Biochemist: The target is the alkaline phosphatase synthesis transcriptional regulatory protein PhoP, from Planctomycetota.

Target sequence: MIHKMPNSSKKLVPPSENGIALLIVEDTEAIVFLLSHFLSGFCDDIAIARNGLEAVQKVVEATESATPFDVVLMDLQMPVMSGLQAAKELRSRGIDVPLVAMTAGAMEARECRKAGFDAYVAKPFDRRELIGIVKRWSGMLKDQ

Starting minibinder: QELNISDEELDEVMRRAPKRADKKFSEFLKRLRRRRGASGSAAPTEADMLEAELFRSKLWEEALTEELREFEAARQ

The predicted pose of the binder on its target:
Amino acid sequence: MIHKMPNSSKKLVPPSENGIALLIVEDTEAIVFLLSHFLSGFCDDIAIARNGLEAVQKVVEATESATPFDVVLMDLQMPVMSGLQAAKELRSRGIDVPLVAMTAGAMEARECRKAGFDAYVAKPFDRRELIGIVKRWSGMLKDQ
Amino acid sequence: QELNISDEELDEVMRRAPKRADKKFSEFLKRLRRRRGASGSAAPTEADMLEAELFRSKLWEEALTEELREFEAARQ
């Protein structure tokens, strides 16, 4: 589901103010909805992947097409390919895109740095913390 | 007309979902304590703590889904 918010709203992507390209990697529809709602006022383009394999495919495609994502939010517990596996795969290909892990908590977060993640945010999300970490890692704060 | 959720409405969903999840999580903690007691150890292991963390997160995702579904149903 690339384009449409699959949940309760017919407004799939509200206008963005910042020109930030975000990839959300999450298989739970409620989480996709929540993240999209919190971040749509900040991010210009929000793409969705439902597992680590799809995430790797989308990031590689975006990078090769000269339309790279500015930041990736990626859940660790997913079918097919985990977020840890996906991060390792991306880094093994030399892809530097900022990766933010969405973790169950501090115990799960311990393996993130070694896998190539730049940061993490724990579930349940704090709206302010989530927006802050996306702004920081998308490069927006550097331009200020 | 459009089906939207306001920031305030979503904040309320975000407040209720952890509480709903915690009710279910207390049953899991009871089962975990019984399991540790049967093994002769009172202290949780790191594996126990990770299991609990992962399960609580799953319960929160389920609770969030339920809260959003109920919100949509109420709007009809």

Structural biologist: Nothing here is measured in a lab; the structures and each mutation's effect are computed predictions.

Biochemist: The binder's N4 and E72 have no steady target contact. How does N4→E + E72→K fare against the starting design, our template?

Structural biologist: It is predicted to fare about equally, so the template stays. Neither new side chain engages the target, which probably explains why the charge changes matter little.

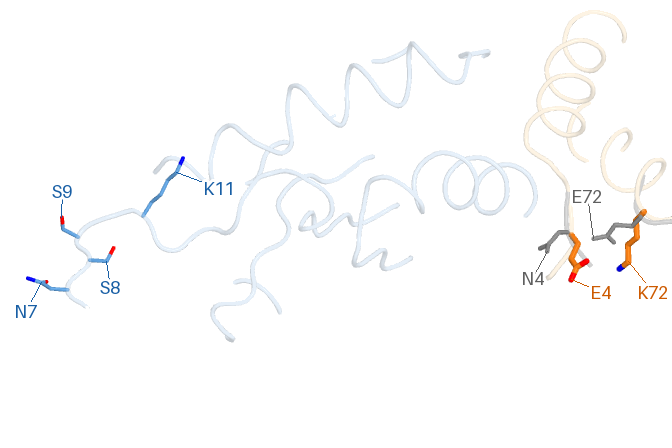
N4→E + E72→K, with old side chains gray, new ones orange, and target N7, S8, S9 and K11 blue. These views use one predicted model apiece and draw its polar contacts as dashes; a bond that most other predictions lack is treated as absent in the text.

Biochemist: Binder L3 has no steady partner, D7 bonds with target H37 and R127, and E53 hydrogen-bonds to the target backbone at A106, M107 and E108. Is L3→N + D7→N + E53→H bad news?

Structural biologist: Yes, predicted binding suffers. H53 only rests on target M107, N7 loses the salt bridge to R127, and N3 grazes F33 and H37. Removing two well-placed carboxylates is the likely cost.

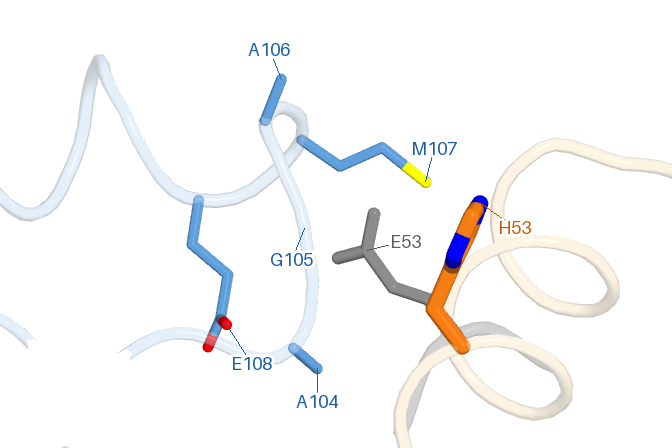
E53→H beside target residues A104 through E108.

Biochemist: Binder E61 bonds with target T28 and K123 but sits near the acidic E26 and D75. Would E53→D + E61→N + E72→T be a step backward?

Structural biologist: Yes, modelled binding worsens. The shorter D53 misses the backbone of target A106. N61 hydrogen-bonds to all four of those neighbours but gives up the K123 salt bridge, and T72 stays free. Either lost interaction could be responsible.

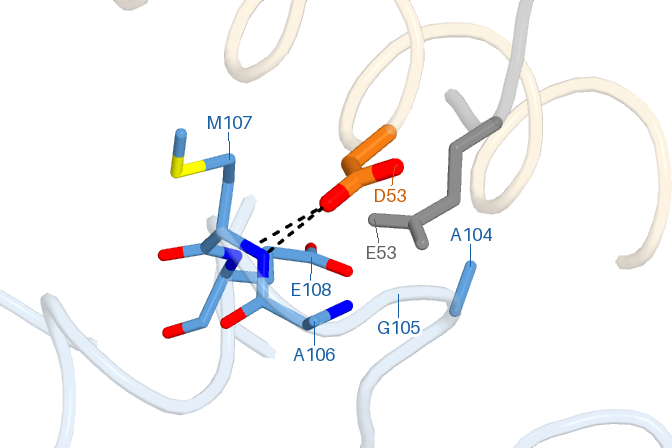
E53→D with target residues A104 through E108.

Biochemist: Binder E46 lies against target M107 and pairs with R110. Does E46→Q + E53→A weaken or strengthen the grip?

Structural biologist: It weakens the predicted grip. Q46 loses both partners, and A53 touches only target M107. Alanine cannot accept hydrogen bonds through its side chain, which plausibly matters at the start of this target helix, where backbone amides are exposed.

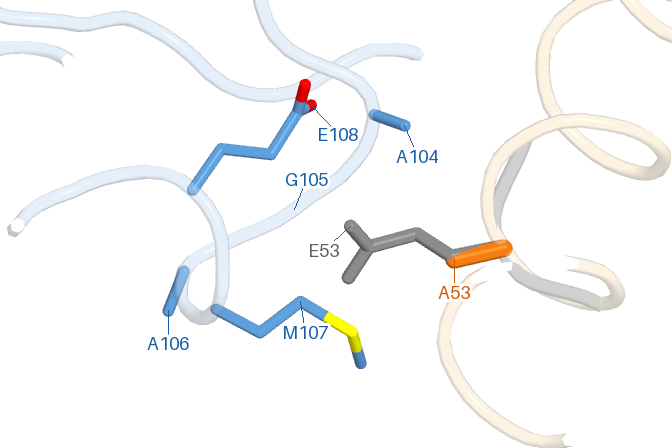
E53→A alongside target residues A104 through E108.

Biochemist: Binder E61 also leans on target I31, while T65 skims T28 and A30. Does binding survive E61→D + T65→V intact?

Structural biologist: No, it is expected to weaken. V65 settles against target A30, and D61 keeps the K123 salt bridge but loses the T28 hydrogen bond. Aspartate may be too short, though the two mutations aren't separated.

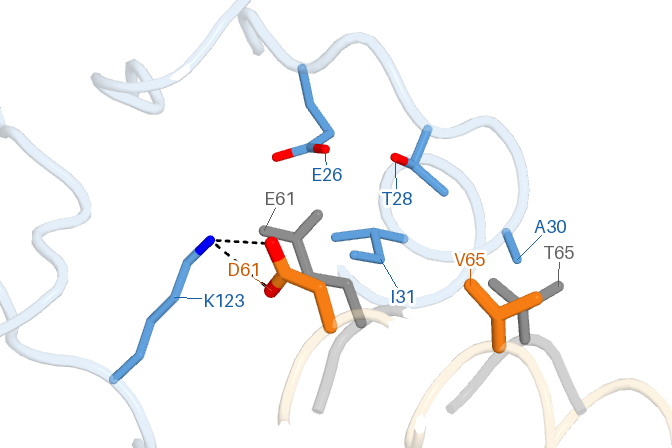
E61→D + T65→V with target E26, T28, A30, I31 and K123.

Biochemist: Binder L3 sits unengaged in the opening loop, and P18, in the first helix, touches target P124. How does L3→I + P18→I compare with the template?

Structural biologist: It fares better in the prediction and becomes the template. I3 reaches target F33, and I18 keeps the P124 contact. Covering that aromatic ring may help, as may removing a proline from a helix.

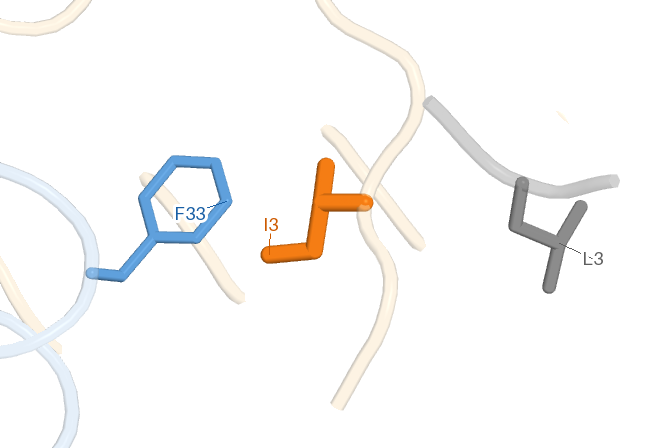
L3→I near target F33, with the old binder laid onto the new pose.

Biochemist: Binder I5 touches target F33, L50 lies on M107 and E108, and R56 brushes P124. Frankly, is I5→R + L50→M + R56→V bad news?

Structural biologist: Yes, predicted binding suffers badly. M50 keeps the same partners, but R5 and V56 have none, and binder I3 also leaves target F33. A charge in the loop probably disrupts its hydrophobic hold on that ring.

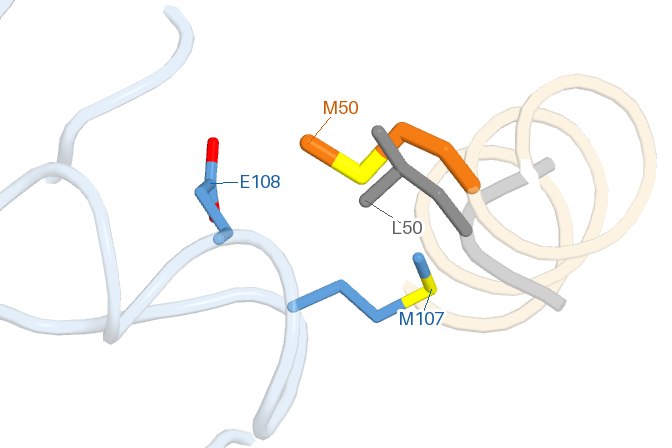
L50→M with target M107 and E108.

Biochemist: Binder L10 nestles among target L34, H37 and F38, and S57 meets A104. Would L10→R + S57→Q set the binder back?

Structural biologist: Yes, computed binding worsens, despite new hydrogen bonds from R10 to target H37 and from Q57 to the A104 backbone. R10 approaches target R127, which loses its salt bridges to binder D7 and D11. Repulsion between the arginines is a likely cause.

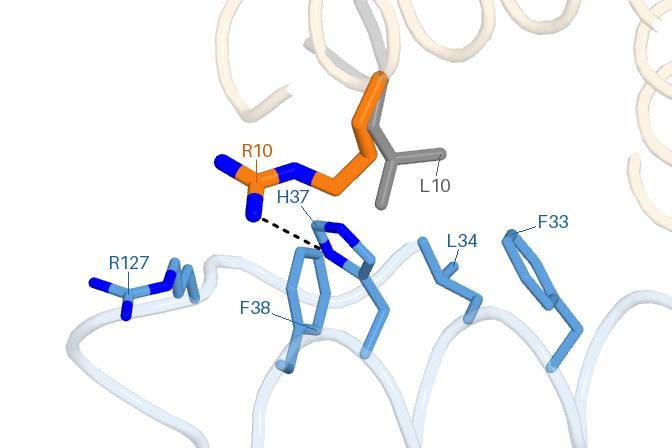
L10→R among target F33, L34, H37, F38 and R127.

Biochemist: Binder Q1 grazes target E29, A30 and F33, I18 touches P124, and L68 covers A30 and F33. Does Q1→N + I18→L + L68→W loosen or tighten the grip?

Structural biologist: It loosens the modelled grip. N1 disengages, L18 only skims target P124, and W68 keeps F33 but loses A30. Binder I3 also comes off F33, so the bulky tryptophan may crowd that patch.

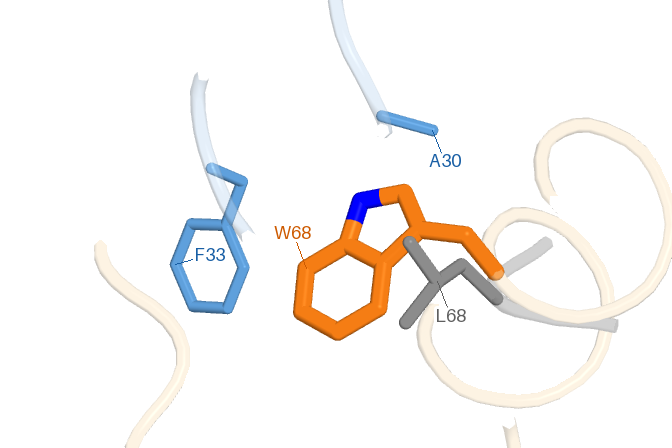
L68→W beside target A30 and F33.

Biochemist: Binder L54 rests on target Q77 and E108, with I5 on F33 and E53 holding the backbone. Does binding come through I5→T + E53→V + L54→V intact?

Structural biologist: No, it weakens in the prediction. T5 leaves target F33, V53 contacts only A104, and V54 just brushes Q77 and A104. The missing backbone bonds and reduced loop contact probably both contribute.

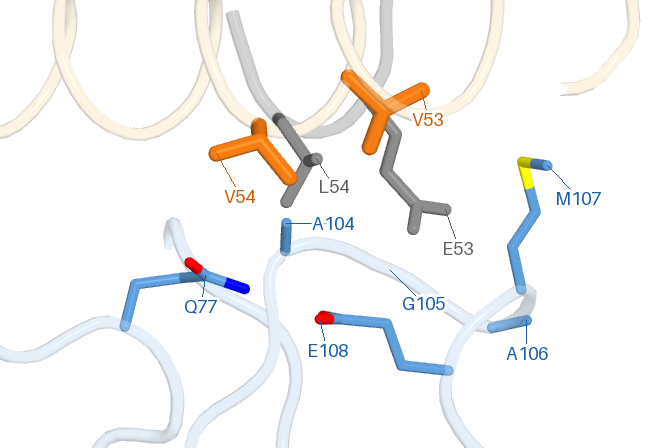
E53→V + L54→V with target Q77 and A104 through E108.

Biochemist: Binder W60 spans target I31, L34, K123, P124 and F125, while Q1 remains peripheral and I18 meets P124. How does Q1→L + I18→L + W60→Y fare?

Structural biologist: About equally, by prediction, so the template stays. Y60 touches only target P124, while L1 grazes F33 and L18 grazes P124. The thinner contacts don't explain why this candidate holds level.

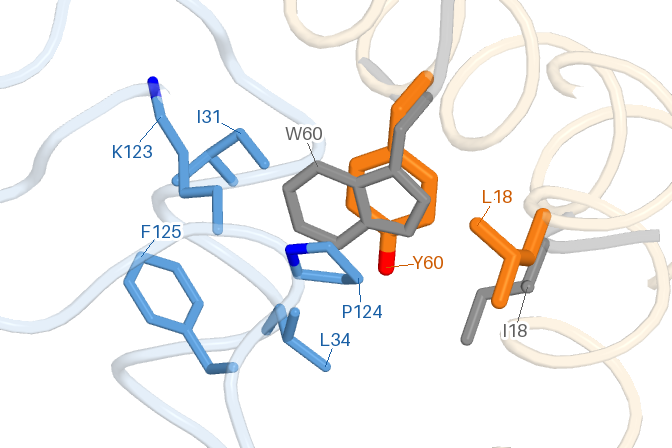
W60→Y + I18→L with target I31, L34, K123, P124 and F125.

Biochemist: Binder M14 touches target L34, L54 meets Q77 and E108, and W60 has its broad footprint. Is M14→N + L54→R + W60→Y bad news?

Structural biologist: No, good news: predicted binding rises, and this becomes the template. N14 keeps target L34 and hydrogen-bonds to the F125 backbone, R54 forms a salt bridge with E108, and Y60 lies against I31, K123 and P124. The new polar pairings plausibly help, but no mutation is tested alone.

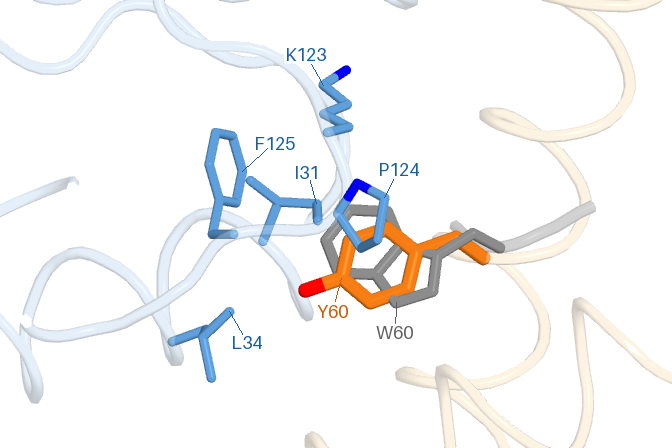
W60→Y among target I31, L34, K123, P124 and F125.

Biochemist: Binder D7 and D11 pair with target R127, and R54 with E108. Does D7→E + D11→E + R54→H weaken or strengthen the hold?

Structural biologist: Neither; the predicted hold is essentially unchanged, and the template stays. E7 keeps its salt bridge, E11 rests on target F38 and R127 without one, and H54 hydrogen-bonds to E108. These alternative contacts apparently suffice.

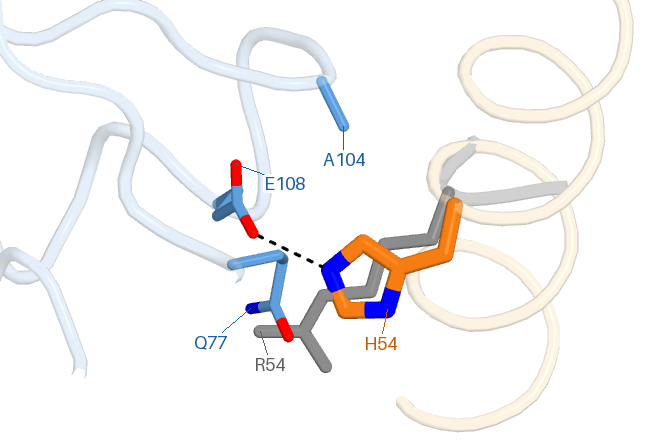
R54→H with target Q77, A104 and E108.

Biochemist: Binder E27 has no steady partner, and E46 engages target M107 and R110. Does binding survive E27→K + E46→D?

Structural biologist: Yes, it is predicted to stay intact, without displacing the template. K27 remains free and D46 keeps both partners, suggesting that either acid can reach target R110.

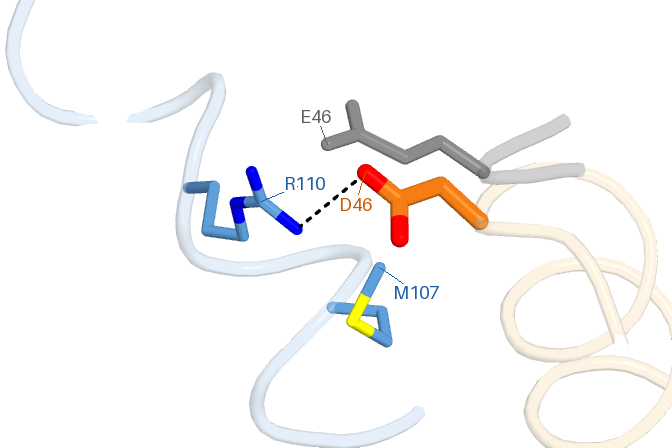
E46→D beside target M107 and R110.

Biochemist: Binder I3 covers target F33, R54 pairs with E108, and Y60 meets I31, K123 and P124. How does I3→M + R54→I + Y60→M compare?

Structural biologist: It is predicted to fare worse. M3 still covers target F33, but I54 cannot bond with E108, and M60 retains only P124. Losing the polar partner at 54, the aromatic ring at 60, or both, could explain it.

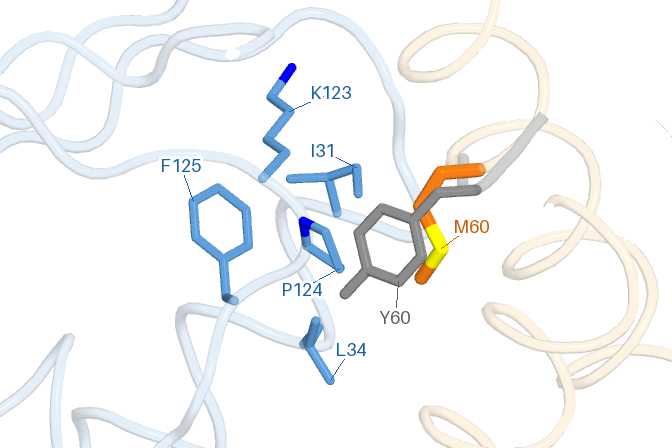
Y60→M with target I31, L34, K123, P124 and F125.

Biochemist: Binder N4 and K19 make no lasting contact, and S57 touches target A104. Would N4→P + K19→E + S57→A be a step backward?

Structural biologist: No, the prediction is more like standing still, so the template stays. P4 and E19 remain unengaged, while A57 fits against target A104 and K123. The serine hydroxyl seems dispensable.

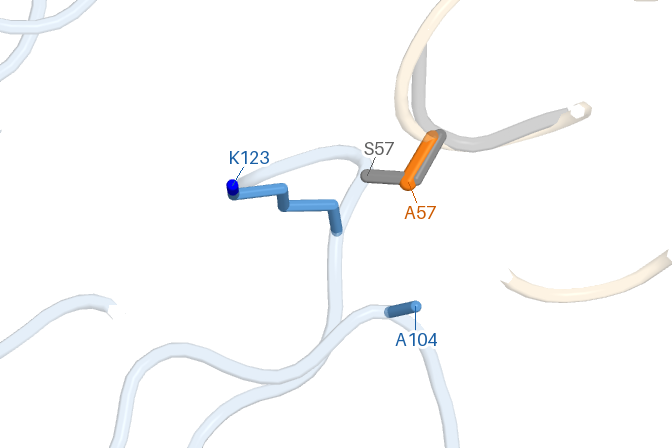
S57→A with target A104 and K123.

Biochemist: Binder D7 holds target R127, L64 lies across A30, I31 and L34, and L68 covers A30 and F33. Does D7→S + L64→E + L68→F weaken or strengthen the grip?

Structural biologist: It greatly weakens the predicted grip, and the binder takes a different pose. E64 and F68 have no steady contacts, and S7 lands on target M107. Putting a charge against a hydrophobic patch while removing a salt bridge probably undermines the original arrangement.

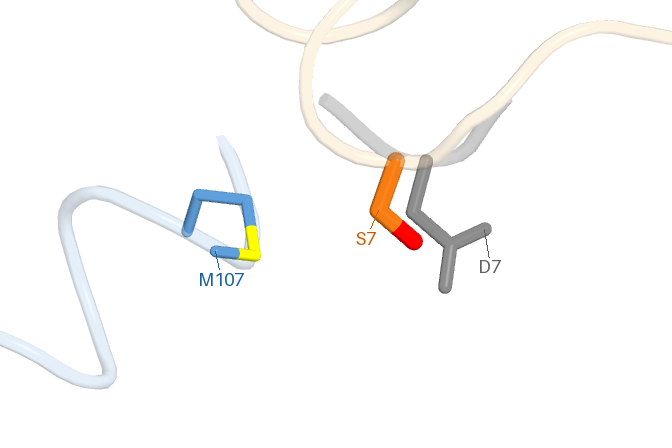
D7→S near target M107, with the old binder laid onto the new pose.

Biochemist: Which candidate comes out best overall?

Structural biologist: The one carrying L3→I + P18→I and then M14→N + L54→R + W60→Y. It is predicted to bind far better than the start, with a confidently modelled interface.

Its sequence: QEINISDEELDEVNRRAIKRADKKFSEFLKRLRRRRGASGSAAPTEADMLEAERFRSKLYEEALTEELREFEAARQ

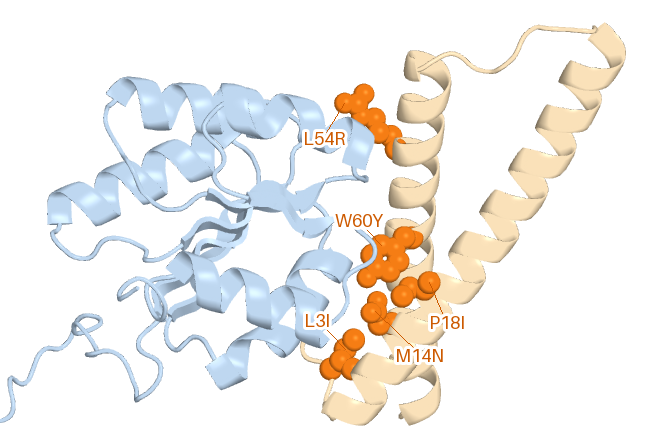
The final complex, with the target pale blue, the binder pale orange, and side chains that differ from the start as orange spheres.

Biochemist: So what does this target want from a binder?

Structural biologist: The mutations come in groups, so individual roles are inferred. The predictions favor aliphatic side chains at binder positions 3, 5, 10, 64 and 68, covering the target helix from A30 to F38. Around target P124, they favor isoleucine at 18 and an aromatic ring at 60, with asparagine at 14 reaching the F125 backbone.

They also favor full-length glutamates at binder 53, for the target backbone from A106 to E108, and at 61, for T28 and K123. Acids at binder 7 and 11 suit target R127, either acid at 46 suits R110, and arginine or histidine at 54 suits E108. Binder M49 and L50 cover target M107, and a small residue at 57 fits A104.

The predictions argue against charges at binder 5, 10 or 64, bulky aromatics at 68, and shortening or neutralizing either glutamate at 53 or 61.